# Mutations in a minibinder against Kelch-like ECH-associated protein

The starting design was a helical minibinder of 65 residues that sat against strands and loops of Kelch-like ECH-associated protein from Protostomia, possibly a single domain of it. All structures and binding outcomes here were computed, not measured.

Target: MSMPRHRVGVAVMDGLLYAVGGSEGPKYHSSVECYDPETDRWTMVKQMHYKRLAVGVAVVNRLLYAIGGYDGVERLKCAECYHPENNEWTMIAPLNIQRSGAGVAAINQYIYVVGGYDGESQLNSVERYDTENDIWQFVCPMRKARSALSITVLDCKIYAMGGYDGENFLTDVEIYDPATNSWEDGVPLTSGRSGHASAICFHPPCAERCTVLAKPECSTSK

Starting design: SKEYKNLTIKEAVDLGVKEALKEKTAKEAYKLIIEISKALDPEKRIIVIAFLQEKYLEKIRELNN

Backbone model:
């Protein structure tokens, strides 16, 4: 990166890496950089509308999403989408809950935003964005509230691992099945503190089309 | 391992994808991707992880088509 970006969002789109937001000391970034591994060069692209630290980042259908985060004043509900063909950021529908340090996963046309911190408490709530209809919808919440968690997508399931619950760093895993809209307990994918290794957020896209409930029922109990 | 330490980003990604495709499951492949990243300089880790994941998934899609 051409500048320090602590708690940066990263995603790969069309063979290029995008480094989204983050911070350098008290400076919160709205800027975005693009890395081409073939040329080994960083290029600045259009900045976001908002400064975003600990931002959720996902790619769906060759569009880049930047969701929530912290702007140095408050946790954000707002989200925006980057269109590489015209180098523009467009605001999308906001989250139902402001979140920084949430886990993010893309499955089919959906972006799942898992847990995070609202400025007062860690969250167990989960929302998904329908990129086709511009709608956020709560889905089944996790059993435990977590921020700064690690997310991995394996075999069409979302693994939410570790994180911080406001008191302790967690070592357990919960596994979400979008086909049944349910969470279950799992075993760690790795030993140790996966949610605290550097400022890297792990946001792999799903490798294959998945079975997903079109209308998951959920009431978030908080 | 030590063999990843002096690789360029592109070399590390290409080698990492090759090794990940040898694993029987996606879970084992992702474990290997994480271990490869630990052998790299910190400034390269986030970049190499991101490209390894994307290229591994791309190759899996190709094999399933």

The binder's third helix made most of the contacts: I47 and F51 lay on a patch around target L17 and Y35, while binder I49 and Q53 met target F202. The first helix reached target Y35 and E38, and the second reached target L154 and L189.

## Q to I at position 53

For predicted binding, this mutation was essentially inconsequential, and the starting design was kept. In the third helix, glutamine had rested on target F202, whereas isoleucine found no steady partner. The binder shifted and its I49 also left F202, at no evident cost.

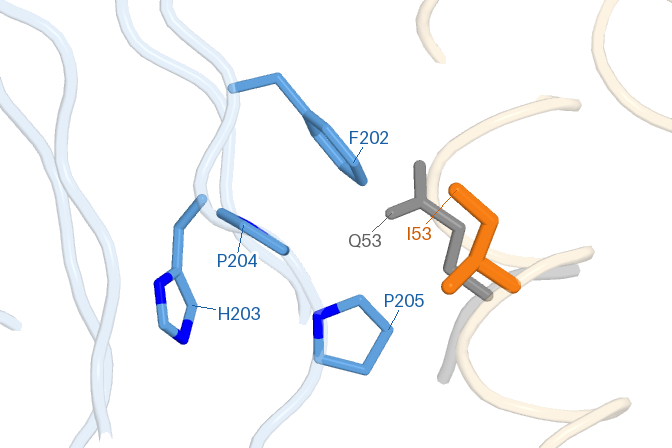
Q to I at position 53 near target F202, with the old side chain gray, the new one orange and target residues blue. Here and below, any dashes link polar atoms that lie close in one sampled model; the text follows the consensus of the predictions, so the two can differ.

## F to I at position 51

Carrying this mutation, the binder was predicted to attach less firmly than the starting design. Phenylalanine had spanned target V12, G15, L16, L17, Y35 and P37. The mutant could not be placed reliably, suggesting that isoleucine fitted this hydrophobic patch poorly.

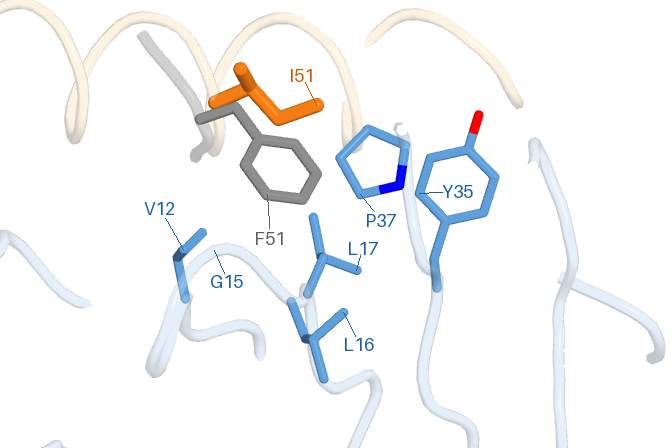
F to I at position 51, with target V12, L17 and Y35.

## A to Y at position 50

This mutant was expected to bind much as the starting design did and was not kept. The third-helix alanine had grazed target V12 and L17. Tyrosine reached target V10, but the binder moved and its I46 lost target V10 and I200, perhaps cancelling the gain.

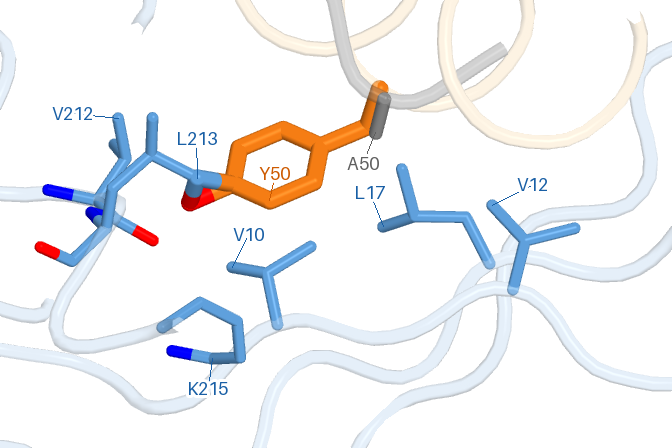
A to Y at position 50, with target V10, V12 and L17.

## F to V at position 51

This design underperformed the starting design in the predictions. Phenylalanine's broad contact around target L17 and Y35 again gave way to an uncertain placement. Like isoleucine, valine branches next to the backbone, a shape that may reach this patch poorly.

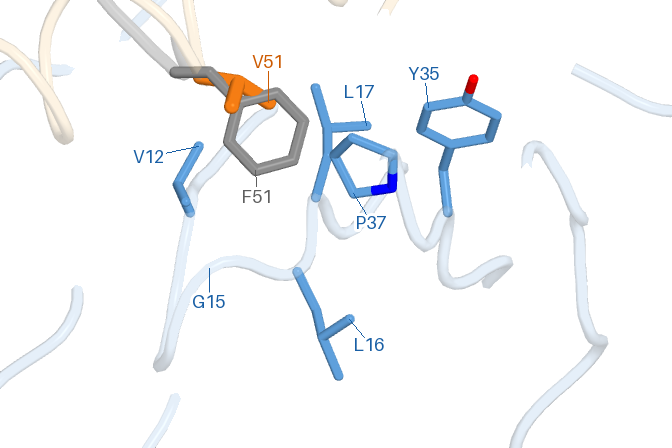
F to V at position 51, with target L17, Y35 and P37.

## A to I at position 26

The mutation made little difference to modelled binding, so the starting design stayed. In the second helix, isoleucine turned alanine's glancing contact with target L154 into fuller packing, which apparently added little.

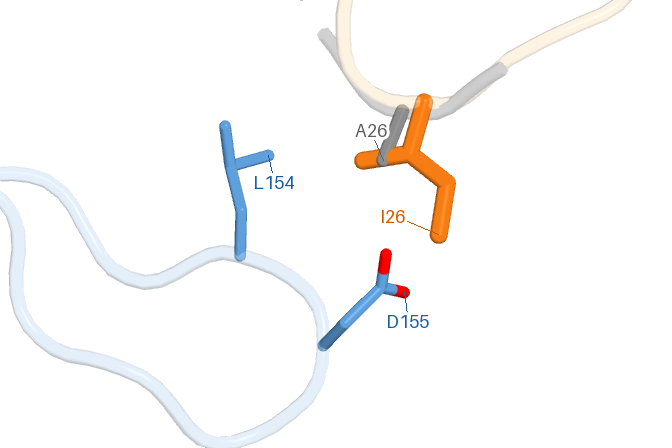
A to I at position 26, beside target L154 and D155.

## I to F at position 49

With this mutation, the binder was predicted to attach far more firmly, and it became the best design so far. Both side chains lay against target F202, but two aromatic rings may have fitted together better. Binder Y30 also gained target L189, while binder K10 lost its salt bridge to target E38.

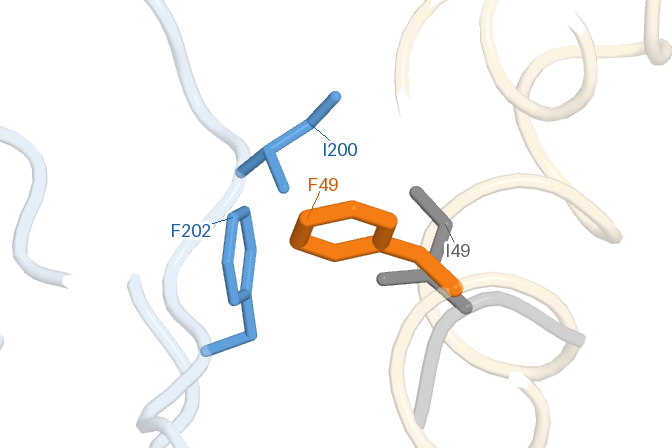
I to F at position 49, with target I200 and F202.

## F to I at position 51, alongside F49

This mutant was expected to bind far less avidly than the best design so far. Without the ring over target V12, L17 and Y35, no dependable arrangement emerged. Binder F49 apparently could not make up for isoleucine here.

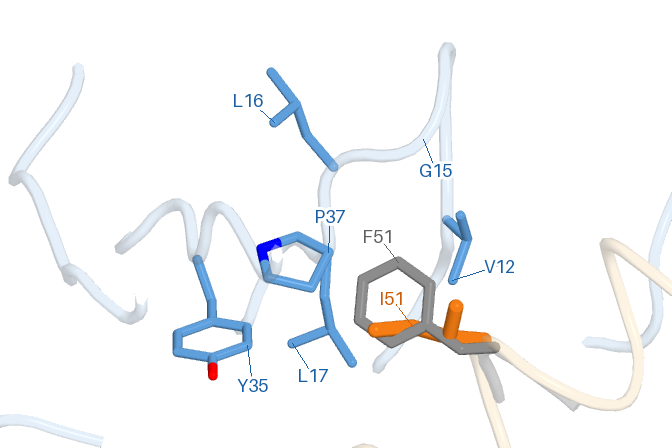
F to I at position 51, with target V12, L17 and Y35.

## Y to N at position 30

In the predictions, this design fell far short of the best design so far. The second-helix tyrosine had covered target T152, L154 and L189, whereas asparagine only brushed target S198, A199 and L213 as the binder shifted. A short polar side chain probably could not replace the ring's packing surface.

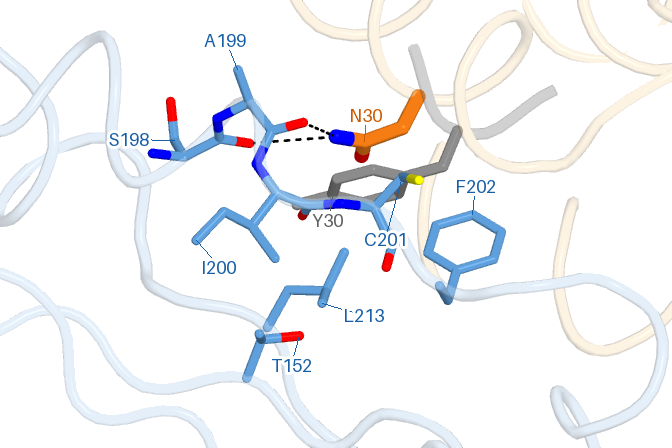
Y to N at position 30, with target T152, S198, A199 and L213.

## A to S at position 26

For predicted binding, this mutation was beneficial, and it was carried forward with F49. Alanine had only skimmed target L154 and D155, while serine formed a hydrogen bond to D155, a plausible source of the gain. Binder K10 also regained its salt bridge to target E38, and binder K27 met target Y159.

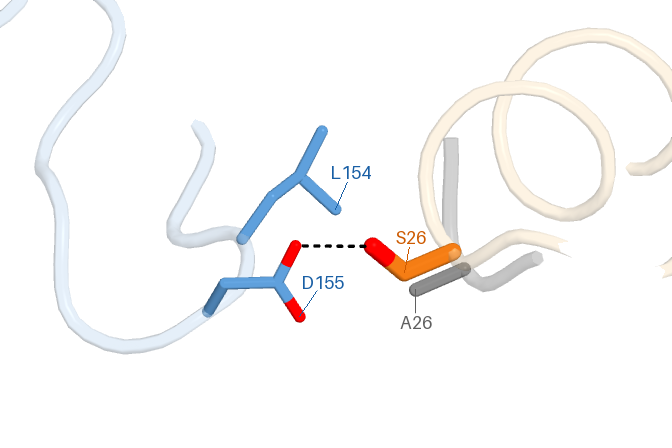
A to S at position 26, beside target L154 and D155.

## F to L at position 49

Carrying leucine here, the binder was predicted to hold less firmly than the best design so far. Leucine kept the contact with target F202, so the difference may have lain in how well a flat ring fitted there compared with an aliphatic chain.

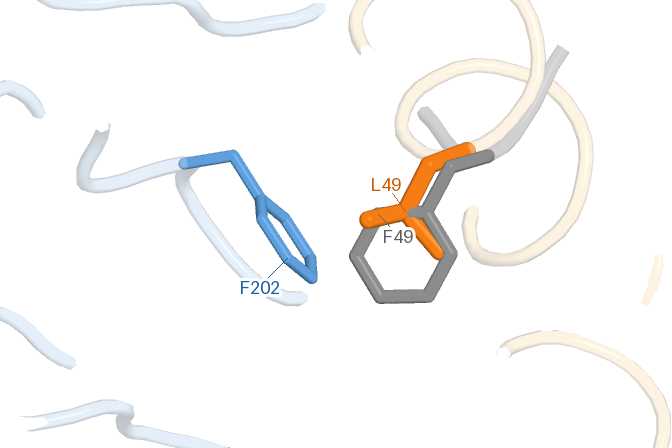
F to L at position 49, beside target F202.

## A to V at position 50

The valine mutant was expected to bind less avidly than the best design so far. Alanine had by then been resting on target F202; valine instead met target A11, V12 and L17 in a shifted complex. These contacts did not explain the loss, nor did size alone, since tyrosine had been tolerated earlier.

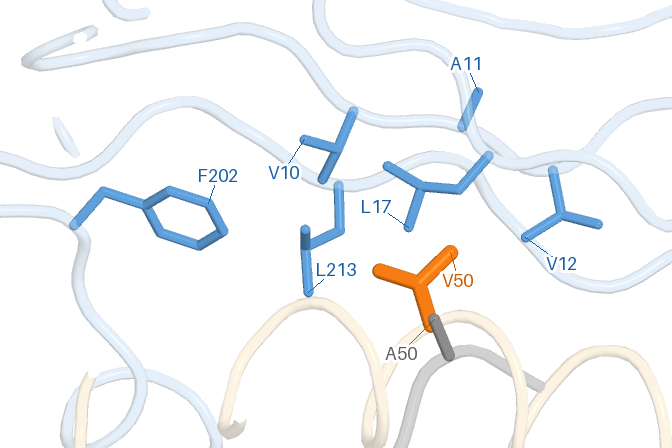
A to V at position 50, with target A11, V12, L17 and F202.

## K to E at position 27, F to L at 51, E to S at 54, R to K at 61

This set outperformed the best design so far in the predictions, and all four mutations were carried forward. Binder E27 formed a hydrogen bond to target Y159, where lysine had only packed, and stayed on target L189. Binder L51 kept target V12, L17, Y35 and P37 but gave up G15 and L16.

Binder S54 retained target V12 but not P205, and binder K61 lost arginine's contacts with target C206 and E208. The binder also shifted. The new hydrogen bond may have helped, but no single mutation could be credited.

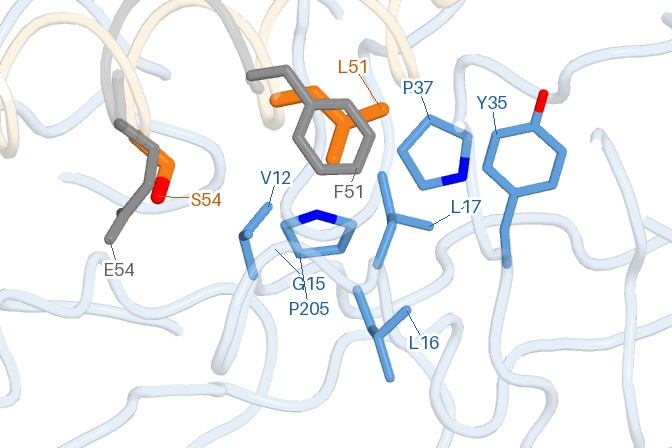
F to L at position 51 and E to S at 54, with target V12, L17, Y35 and P205.

## I to M at position 9

This first-helix mutation was harmful to modelled binding and was dropped. Both side chains leaned on target Y35, and although the binder moved, the contacts offered no clear explanation.

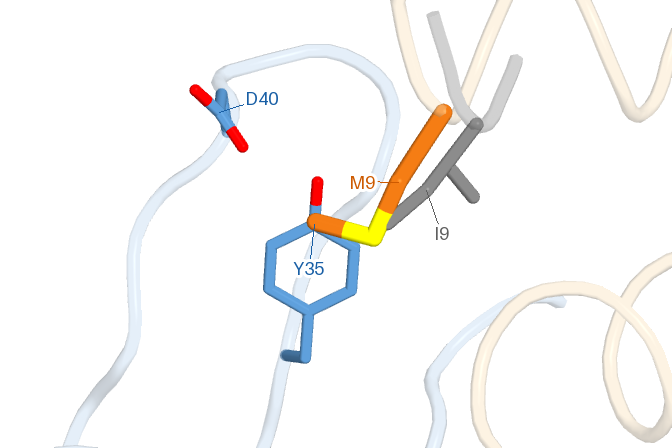
I to M at position 9, with target Y35 and D40.

## Y to L at position 30, K to V at 31, I to V at 46, L to F at 51

With these mutations, the binder was predicted to attach less firmly than the best design so far. In a shifted complex, binder L30 lost target L154 and M161, and binder V46 lost target F202. Binder V31 added target T190 and S191, and binder F51 recovered target G15 and L16. The smaller side chains at 30 and 46 may have outweighed those gains, though neither was tested alone.

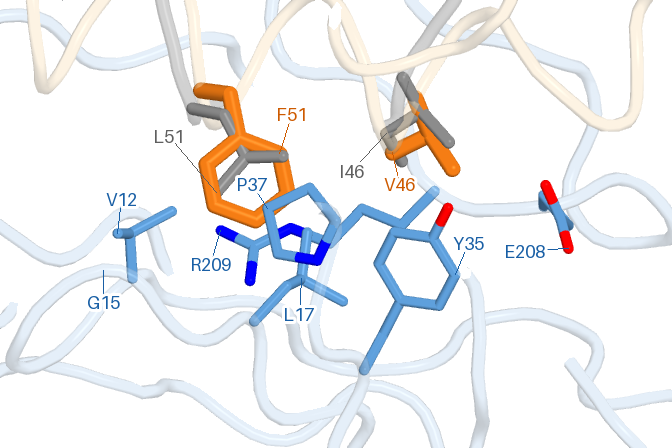
L to F at position 51 and I to V at 46, with target V12, L17 and Y35.

## E to K at position 27, I to S at 34, A to E at 50, Q to A at 53

This mutant was expected to bind less avidly than the best design so far. The binder moved, and its positions 26, 27 and 53 lost their hydrogen bonds to target D155, Y159 and T152, respectively. Binder S34 reached target F202, while binder E50 gained a hydrogen bond to target H203 and a salt bridge to target R209. That glutamate also lay against hydrophobic target V10 and L17, possibly at a cost, but the effects could not be separated.

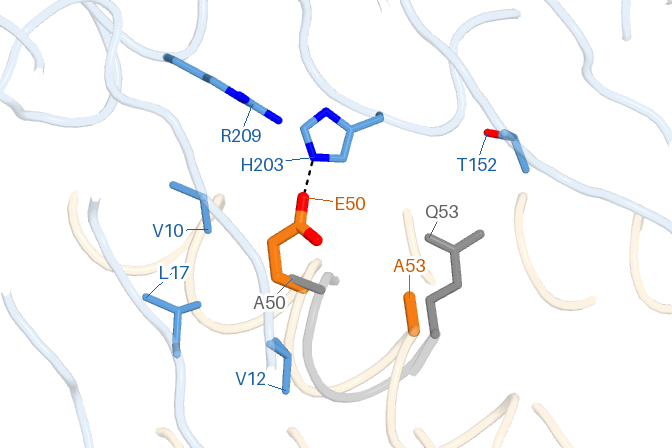
A to E at position 50 and Q to A at 53, with target T152, H203 and R209.

## K to Q at position 38, I to Q at 46, F to Q at 49, L to F at 51

This set roughly matched the best design so far in predicted binding and was not kept. Binder Q38 lost target I200, and binder Q46 and Q49 both lost target F202. As the binder shifted, its F51 added target L16, its Q53 and L57 met target F202 and P205, and its K61 formed a salt bridge with target E208. These gains may have offset the loss of the ring at position 49.

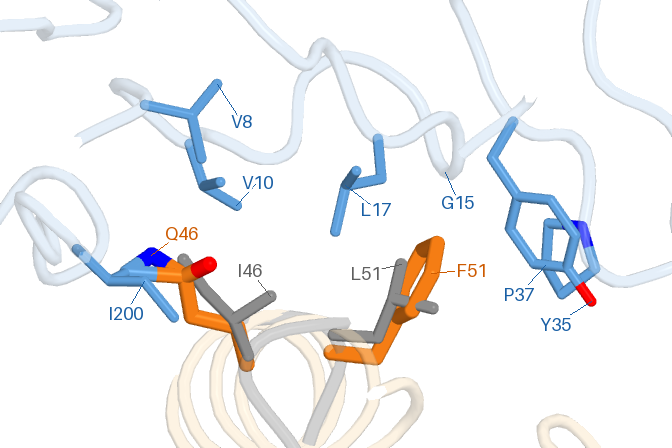
L to F at position 51 and I to Q at 46, with target V10, L17, Y35 and I200.

## Q to N at position 53

Shortening this side chain had little consequence for predicted binding, and glutamine stayed. The binder shifted, exchanging a hydrogen bond to target T152 for packing against target P205, apparently an even trade.

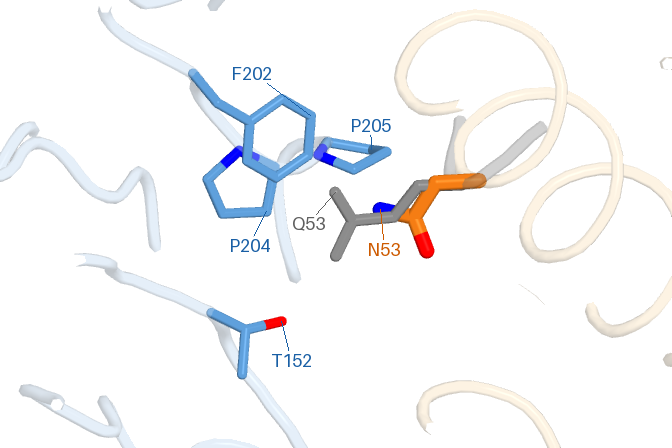
Q to N at position 53, with target T152 and P205.

## The final design

The best design overall combined A to S at position 26, K to E at 27, I to F at 49, F to L at 51, E to S at 54 and R to K at 61. It was predicted to bind far better than the starting design, with a confidently modelled interface.

Final design: SKEYKNLTIKEAVDLGVKEALKEKTSEEAYKLIIEISKALDPEKRIIVFALLQSKYLEKIKELNN

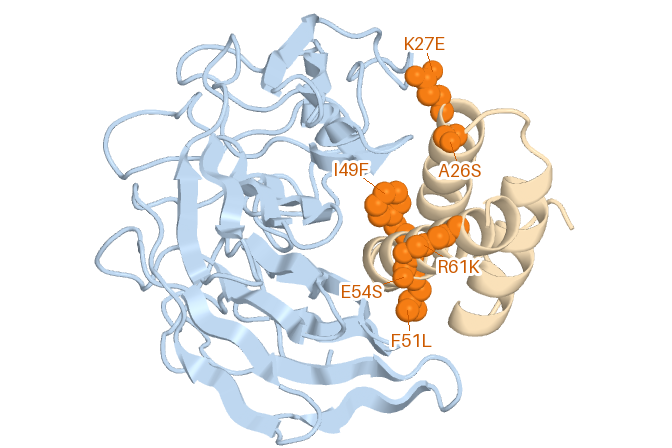
The final complex, with the target pale blue, the binder pale orange and side chains that differ from the start as orange spheres.

## What the predictions favored

On the binder's third helix, the predictions favored phenylalanine or leucine at position 51, over target V12, L17, Y35 and P37. At position 49, phenylalanine beat isoleucine and leucine against target F202, although one shifted, multiply mutated design tolerated glutamine. Binder I47 lay on target L17, Y35 and W42 but was never varied, and position 53 was permissive.

On the second helix, they favored tyrosine at 30 across target L154 and L189, and a small hydrogen-bonding serine at 26 beside target D155. Glutamate at 27, facing target Y159, was supported only in combination with other mutations. On the first helix, isoleucine at 9 suited target Y35 better than methionine did.

The predictions argued against isoleucine or valine at 51, asparagine at 30 and valine at 50. Extra contacts alone did not ensure better predicted binding: the shape and chemistry of each side chain appeared to matter more.